# Substitutions in a nanobody directed at a DUF732 protein

The target is a DUF732 domain-containing protein from Mycobacteriaceae.

Target sequence: MNWILRTAALAGVASMALLCGPPAHADDASYIAALDANGVFRSGPPNARLSAGHRFCNQLRSGATVDQVVDAYARRPSFGGPSMVDDLTVNLRPVIDIAQHELCPDTLT

Starting nanobody, numbered sequentially along the chain: QLQLVESGGGLVQAGGSMRLSCAASRNYDFAEMGWHRQAPGKQRELVAKIGNRSTYYADSVKGRFTISRDNTKNTVYLQMNSLKVEDTAVYYCAADVIFEEDDYWGQGTQVTVSS

This is the structural model for those sequences.
């Protein structure tokens, strides 16, 4: 877990951003920057990466745990043969954690 | 928004080799990429698929076909060796991006193996 880079971004952005009242798009930008800094979820256009992060946040706000969000993808049927979701989701937990800290800190206990 | 374009199909003699390519219109993480085929009068069947590192092959092609991906070119390949007449089919590239509800499919490319 590369919390030092994310923590520095949160300390510079999240703590002062909430007090200074920047637009919601500043949280989006810090989320994308944290994904890039941690080398996870680097593919796709920026709106697809953001959409996934907000989808995770919506699921967590609806009462799902992080384990339940990951398990939903792990149980997802594929287009034939055995599921490869474990291989595909090995980096999913870091992405969800970054989304929680940058997009939906209210979902952290 | 993800478009898949197959290429490399055609006519080949039994025992020969052929490589299919599937070019994606953008980068993709968290996607299972695969090849399916449909022979005349048969249902479409999975041939091979690849995740980040894992691969899977149908028993009928195991040891003869190799799937690979080149993420710098957003391309998936199917190397087909020791081709048999029963490998004759339209081959479709497919992508399942785990964050999205719908699969993505290419238009298909014909592979014909003559004896």
């Amino acid at each position: 877990m590369n919390w030092i880079l994310r923590t520095a971004a949160l300390a510079g952005v999240a703590s002062m951003a909430l007090l200074c009242g920047p637009p919601a798009h500043a949280d989006d930008a810090s989320y994308i920057a944290a994904l890039d800094a941690n080398g996870v979820f680097r593919s796709g256009p920026p709106n697809a990466r953001l959409s996934a992060g907000h989808r995770f946040c919506n699921q967590l706000r609806s009462g799902a745990t992080v384990d339940q969000v990951v398990d939903a993808y792990a149980r997802r049927p594929s287009f034939g043969g055995p599921s490869m979701v474990d291989d595909l989701t090995v980096n999913l937990r870091p992405v969800i954690d970054i989304a929680q800290h940058e997009l939906c800190p209210d979902t952290l206990t | 928004q993800l478009q898949l374009v197959e290429s490399g199909g055609g006519l080949v003699q039994a025992g020969g080799s052929m490589r299919l390519s599937c070019a994606a219109s953008r980068n993709y993480d968290f996607a299972e990429m695969g090849w399916h085929r449909q022979a005349p009068g048969k249902q479409r069947e999975l041939v091979a698929k690849i995740g980040n590192r894992s691969t899977y092959y149908a028993d009928s092609v195991k040891g003869r076909f190799t799937i690979s991906r080149d993420n710098t070119k957003n391309t998936v390949y199917l190397q087909m060796n020791s081709l048999k007449v029963e490998d004759t089919a339209v081959y479709y590239c497919a992508a399942d991006v785990i964050f999205e509800e719908d699969d993505y499919w290419g238009q298909g490319t014909q592979v014909t193996v003559s004896s």

All structures and binding effects described here are computed, and none is measured in the laboratory.

(1) The first mutant, E32D, shortens the binder's Glu32, a CDR1 residue resting against target Phe79 and Met84. The predicted effect is that binding gets stronger than in the starting design, and this mutant becomes the incumbent, the best design so far and the base for further substitutions. Asp32 hydrogen-bonds to target Ser78 and the backbone of Met84 and Val85. With the charge unchanged, a shorter side chain probably fits better against this loop.

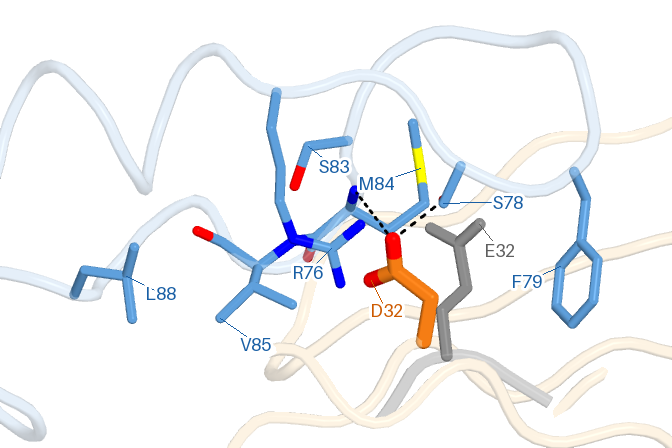
E32D near target Ser78, Phe79, Met84 and Val85, with the old side chain gray, the new one orange and target residues blue. These views use one predicted model apiece and draw its polar contacts as dashes; only those that persist from model to model count as bonds in the text.

(2) D96T/F99G alters CDR3, where Asp96 forms a salt bridge with target Arg76, and Phe99 lies among target Phe41, Ala52, Phe56, Tyr73 and Leu92. Swapping in this pair is expected to leave a far weaker binder, so the incumbent stays. The mutant cannot be placed reliably on the target. Losing either the charge pair or the ring's hydrophobic packing could be responsible.

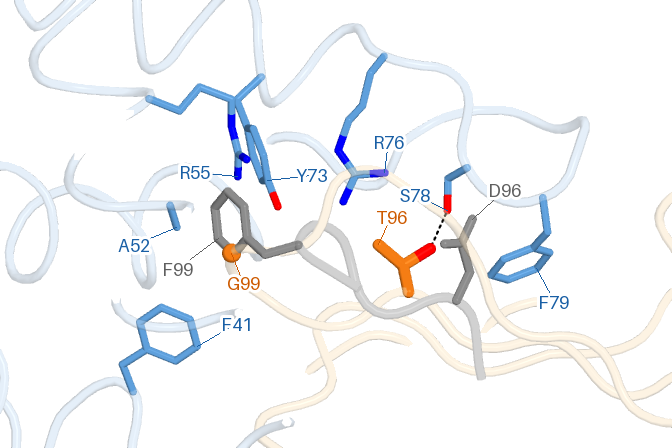
D96T/F99G with target Phe41, Ala52, Tyr73, Arg76 and Phe79.

(3) A94N/F99Y replaces Ala94 of CDR3, which touches target Phe79, and adds a hydroxyl to the Phe99 ring in its hydrophobic site. For this mutant, the modelled interface binds about as well as the incumbent's, and the pair is not kept. The binder shifts, leaving Asn94 without a stable partner, while Tyr99 meets target Phe41, Asn91, Leu92 and Val95 and hydrogen-bonds to the Asn91 backbone. That movement may be what accommodates the hydroxyl.

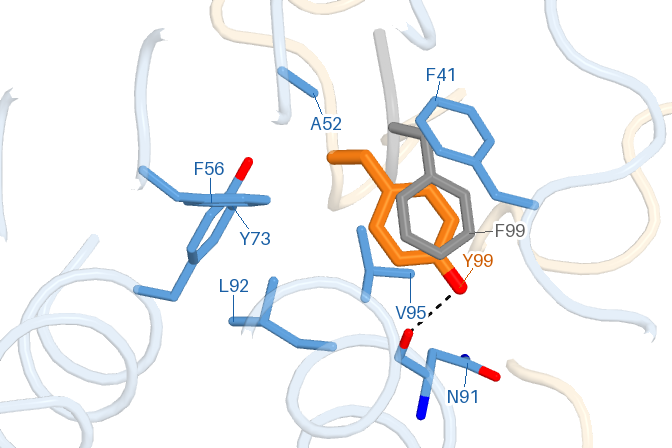
F99Y, with the old binder laid onto the new pose, near target Phe41, Asn91, Leu92 and Val95.

(4) R53Y/S54K changes CDR2, where Arg53 grazes target Asp86 and Asp87, and Ser54 touches target Met84 and hydrogen-bonds to Asp86. The pair is worth a look because it hardly moves predicted binding, and the incumbent stands. Tyr53 makes no lasting contact, whereas Lys54 lies along target Met84 and Asp86. Moving the positive charge by one position may matter little to this acidic patch.

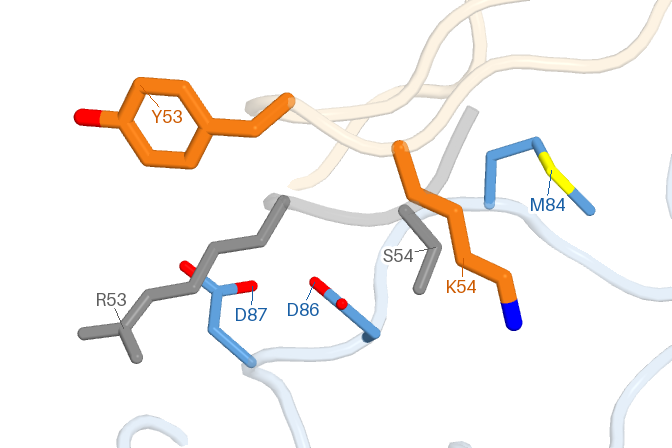
R53Y/S54K beside target Met84, Asp86 and Asp87.

(5) G34Y places a large ring at Gly34 of CDR1, which has only marginal contact with target Phe79. The computed effect is that binding gets weaker, and the substitution is dropped. No dependable bound structure emerges to explain this, although tyrosine may simply be too bulky for the space beside Phe79.

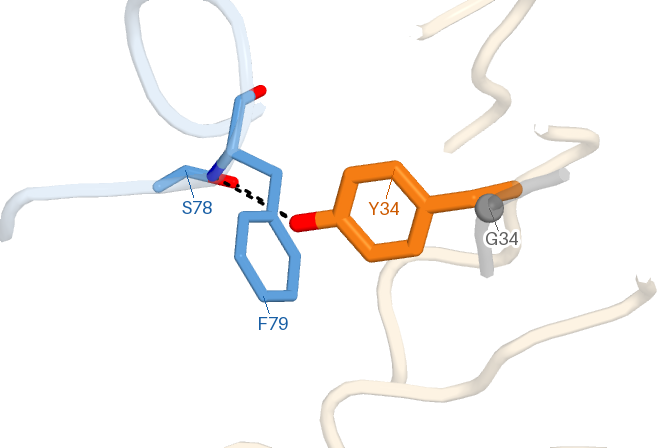
G34Y beside target Ser78 and Phe79.

(6) Y28V/I50V trims Tyr28 of CDR1 and Ile50 of CDR2, which just brush target Ser43 and Met84, respectively. Swapping in the valines is predicted to leave a weaker binder, so the incumbent remains. The mutant's placement is uncertain, and such light contacts do not explain the loss. One or both original residues might support the shape of the binding loops.

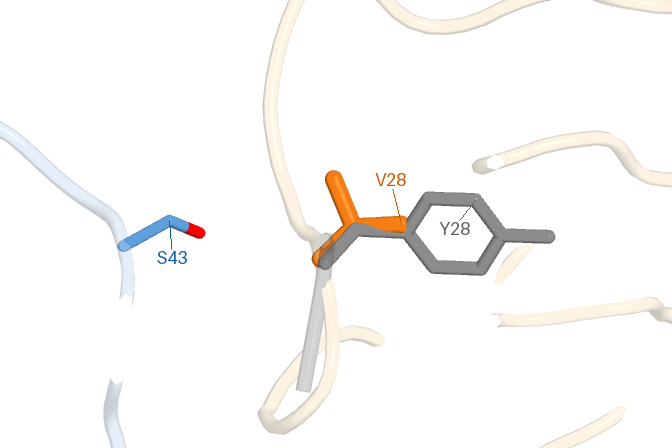
Y28V beside target Ser43.

(7) N52L replaces Asn52 of CDR2, which hydrogen-bonds to target Asp87 and, backbone to backbone, to Met84. For the N52L mutant, the interface is expected to bind much as before, and asparagine is retained. Leu52 rests on target Asp87 and Asn91, and the backbones of binder residues 52 to 54 all bond to Asp87. These bonds plausibly offset those lost, including one from binder Ser54 to target Asp86.

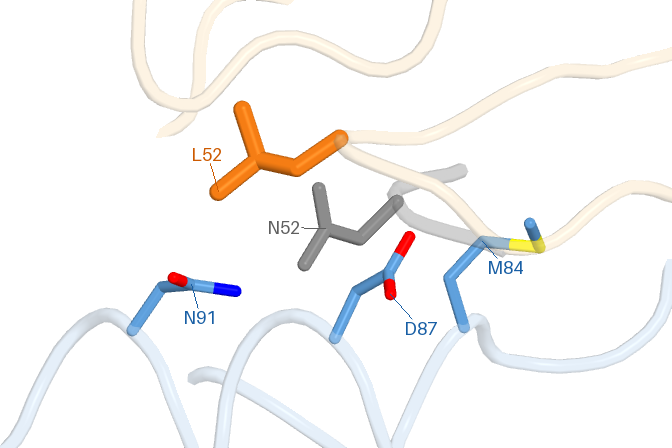
N52L with target Met84, Asp87 and Asn91.

(8) A31R/N52R puts arginines at Ala31 of CDR1, which scarcely reaches target Val85, and at Asn52, the CDR2 partner of target Met84 and Asp87. The pair merits attention because it greatly improves predicted binding, and this mutant becomes the incumbent. Arg31 hydrogen-bonds to the backbone of target Tyr73, Ala74 and Arg76 and lies against Leu88 and the like-charged Arg76. Arg52 forms a salt bridge with target Asp87 and a backbone hydrogen bond to Asp86, while binder Phe30 leaves target Phe41 and Leu88. Arginine's length probably brings new polar partners within reach, but this comparison cannot divide the gain between the substitutions.

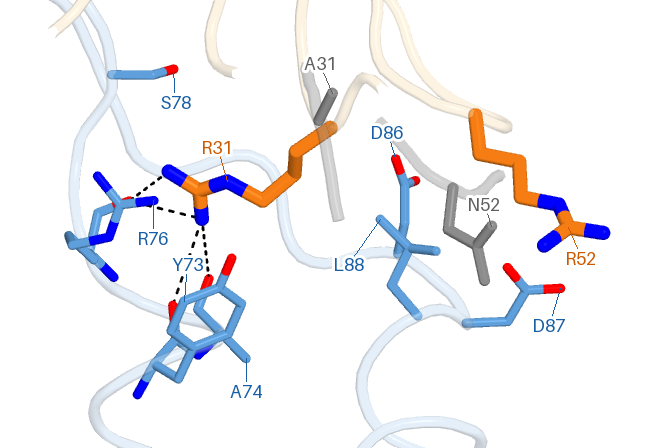
A31R/N52R with target Tyr73, Ala74, Arg76, Asp86 and Asp87.

(9) R31Y exchanges the CDR1 arginine that bonds to the backbone of target Tyr73, Ala74 and Arg76. The predicted effect is that binding gets far weaker, so Arg31 stays. Tyr31 turns instead to target Ser78, Ser83, Met84 and Val85, and binder Arg52 loses its backbone bond to target Asp86. This single substitution suggests that Arg31 matters in its own right, probably because its guanidinium group can donate hydrogen bonds to several carbonyls at once.

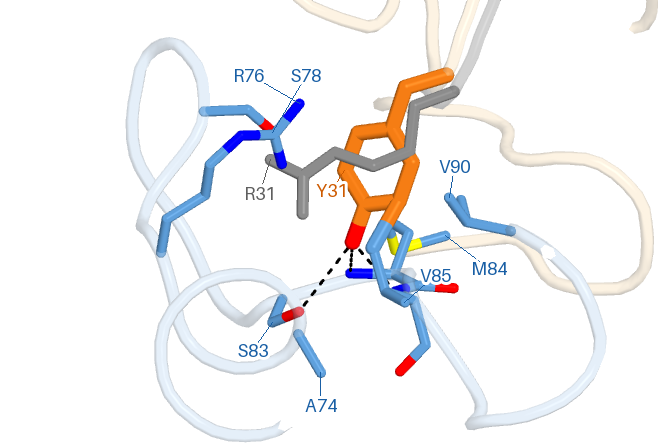
R31Y with target Ala74, Arg76, Ser78, Ser83 and Met84.

(10) D32I replaces Asp32 of CDR1, which now hydrogen-bonds to target Ser78, touches Phe79 and sits near the like charge of Asp86. Swapping in isoleucine is expected to leave about an equally good binder, and the incumbent is unchanged. Ile32 fits against target Ser78, Phe79 and Met84, while binder Asp96 picks up a bond to Ser78. Position 32 therefore appears not to need a charge.

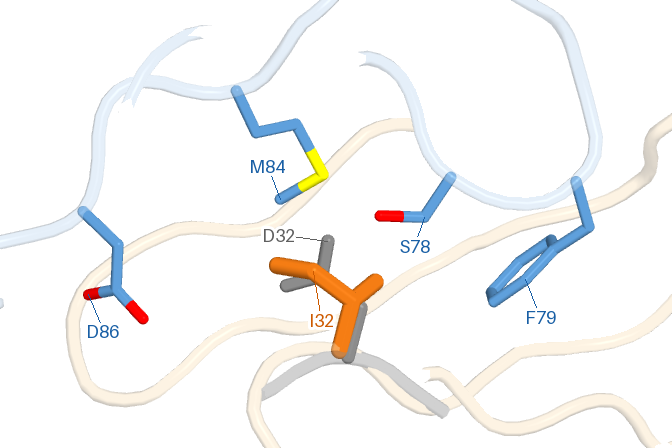
D32I among target Ser78, Phe79, Met84 and Asp86.

(11) E101D shortens Glu101 of CDR3, which lies against target Arg55 and forms a salt bridge with it. For this mutant, the computed interface binds about the same, and glutamate is kept. Asp101 gives up the packing but preserves the salt bridge, suggesting that charge counts for more than length here.

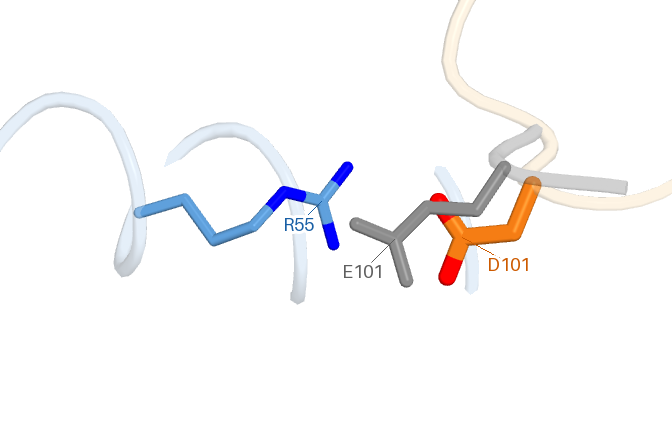
E101D beside target Arg55.

(12) F99Y, now made alone, modifies the CDR3 ring enclosed by target Phe41, Ala48, Arg49, Ala52, Phe56, Leu92 and Val95. It is worth a look because it severely impairs predicted binding, and Phe99 stays. Tyr99 keeps its backbone bonds to target Arg55 and Tyr73, but its packing shrinks to Phe41 and Ala52. A hydroxyl is probably hard to bury in this largely nonpolar pocket. Its tolerance in mutant 3 came with A94N, an earlier incumbent and a shifted pose.

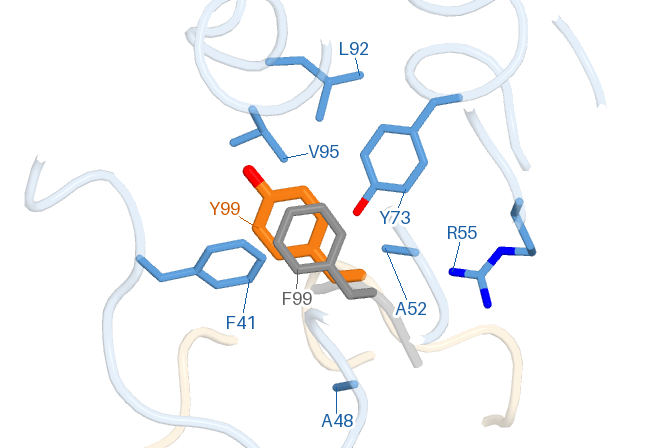
F99Y among target Phe41, Ala48, Ala52, Leu92 and Val95.

(13) D32S/G34V alters CDR1 at Asp32, which bonds to target Ser78 near Asp86, and at Gly34, which skims target Phe79. The modelled effect is that binding gets stronger, making this mutant the incumbent. Ser32 touches target Met84, Val34 presses on Phe79, and binder Arg52 gains contact with target Phe41 and Leu88. Valine may fill a space too small for tyrosine, and serine may relieve repulsion from Asp86, but neither substitution is tested alone.

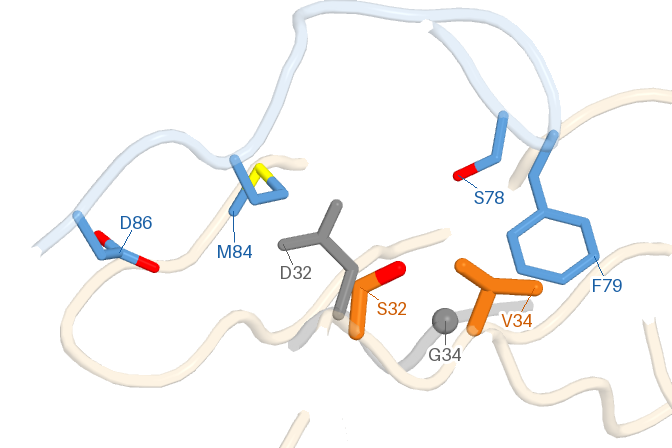
D32S/G34V with target Ser78, Phe79, Met84 and Asp86.

(14) S32Y/E101Q enlarges Ser32 of CDR1, beside target Met84, and neutralizes Glu101, the CDR3 salt-bridge partner of target Arg55. Swapping in both is predicted to leave a much weaker binder, and neither is kept. Tyr32 bonds to the Met84 backbone, Gln101 holds Arg55 by a hydrogen bond instead of a salt bridge, and binder Arg52 loses contact with target Asp86. Crowding at position 32, the missing charge, or both could account for the decline.

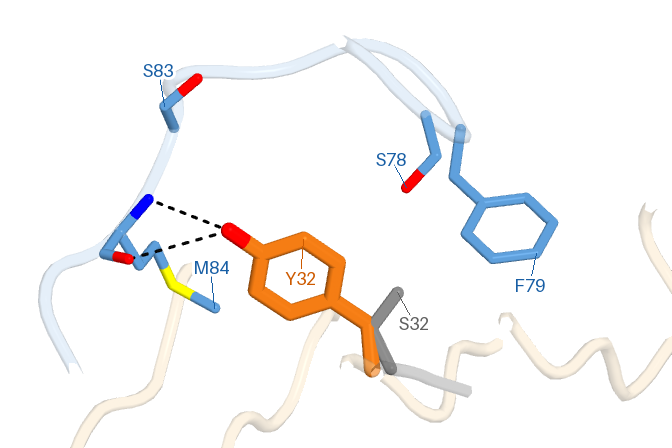
S32Y with target Ser78, Phe79, Ser83 and Met84.

(15) D29Y/D96T replaces two binder aspartates. Asp29 of CDR1 touches target Phe41 and bonds to the Arg42 backbone, while Asp96 of CDR3 pairs with target Arg76, bonds to Ser78 and touches Phe79. For this mutant, the interface is predicted to bind far worse, so the incumbent stands. Tyr29 retains only the Phe41 contact, and Thr96 hardly reaches the aspartate's partners. Both mutants containing D96T fare very poorly, which hints that the Arg76 salt bridge matters, although each carries a second substitution.

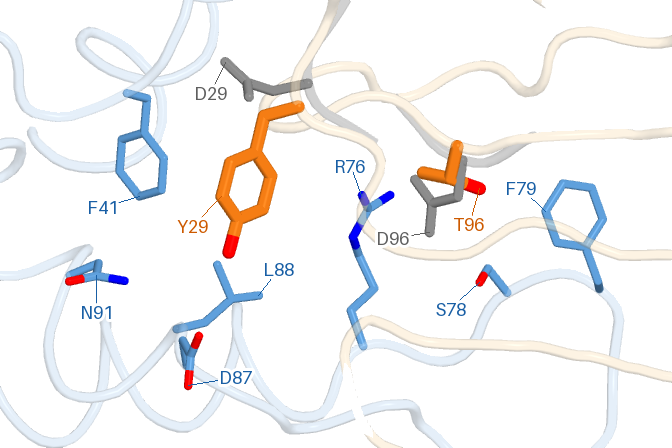
D29Y/D96T with target Phe41, Arg76, Ser78 and Phe79.

(16) S54R/Y56E changes CDR2, where Ser54 bonds to target Asp86 through both backbone and side chain, and Tyr56 rests on target Pro82. The pair merits attention because it sharply weakens predicted binding, and it is not adopted. Arg54 forms a salt bridge with Asp86, but Glu56 only grazes target Met84, and binder His36 and Lys49 lose bonds to the backbone of target Phe79 and Gly80, respectively. The new charge pair apparently cannot repay the lost ring packing and hydrogen bonds.

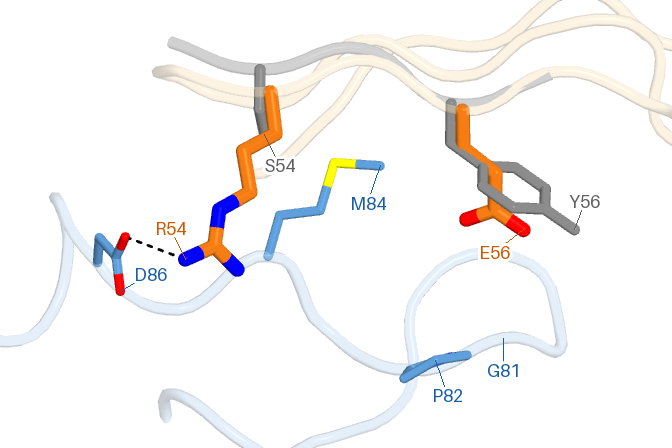
S54R/Y56E with target Gly81, Pro82, Met84 and Asp86.

The best design overall is mutant 13, which differs from the start by A31R/E32S/G34V/N52R. It is predicted to bind far better than the starting nanobody, and its interface is modelled with confidence.

Final sequence: QLQLVESGGGLVQAGGSMRLSCAASRNYDFRSMVWHRQAPGKQRELVAKIGRRSTYYADSVKGRFTISRDNTKNTVYLQMNSLKVEDTAVYYCAADVIFEEDDYWGQGTQVTVSS

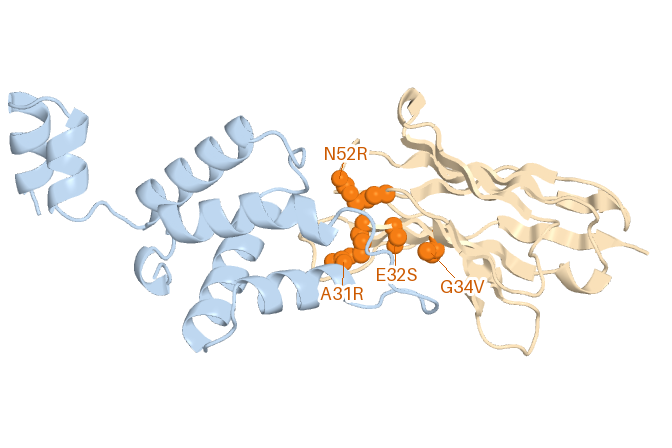
The whole final complex, with the target pale blue, the binder pale orange and the side chains that differ from the start as orange spheres.

The predictions favor a binder that combines a buried aromatic ring with well-placed polar contacts. Phenylalanine at position 99 fills the pocket around target Phe41, Phe56 and Leu92, and arginine at 31 reaches the backbone of target Tyr73 and Ala74. With less direct evidence, they favor aspartate at 96 opposite target Arg76, either acidic residue at 101 opposite Arg55, and arginine at 52 beside target Asp86 and Asp87. The target loop from Ser78 to Met84 appears best suited by a compact residue at binder position 32, a modest hydrophobic one such as valine at 34, and tyrosine at 56. Binder Asp29 and Ser54 supply hydrogen bonds that seem worth preserving.

The predictions disfavor tyrosine at 31 or 34, and at 99 when the ring is enclosed in its pocket. Paired substitutions also advise caution about a bulky ring at 32, removing the ring at 56 or 99, neutralizing the acids at 29, 96 or 101, and trimming binder Tyr28 and Ile50 together.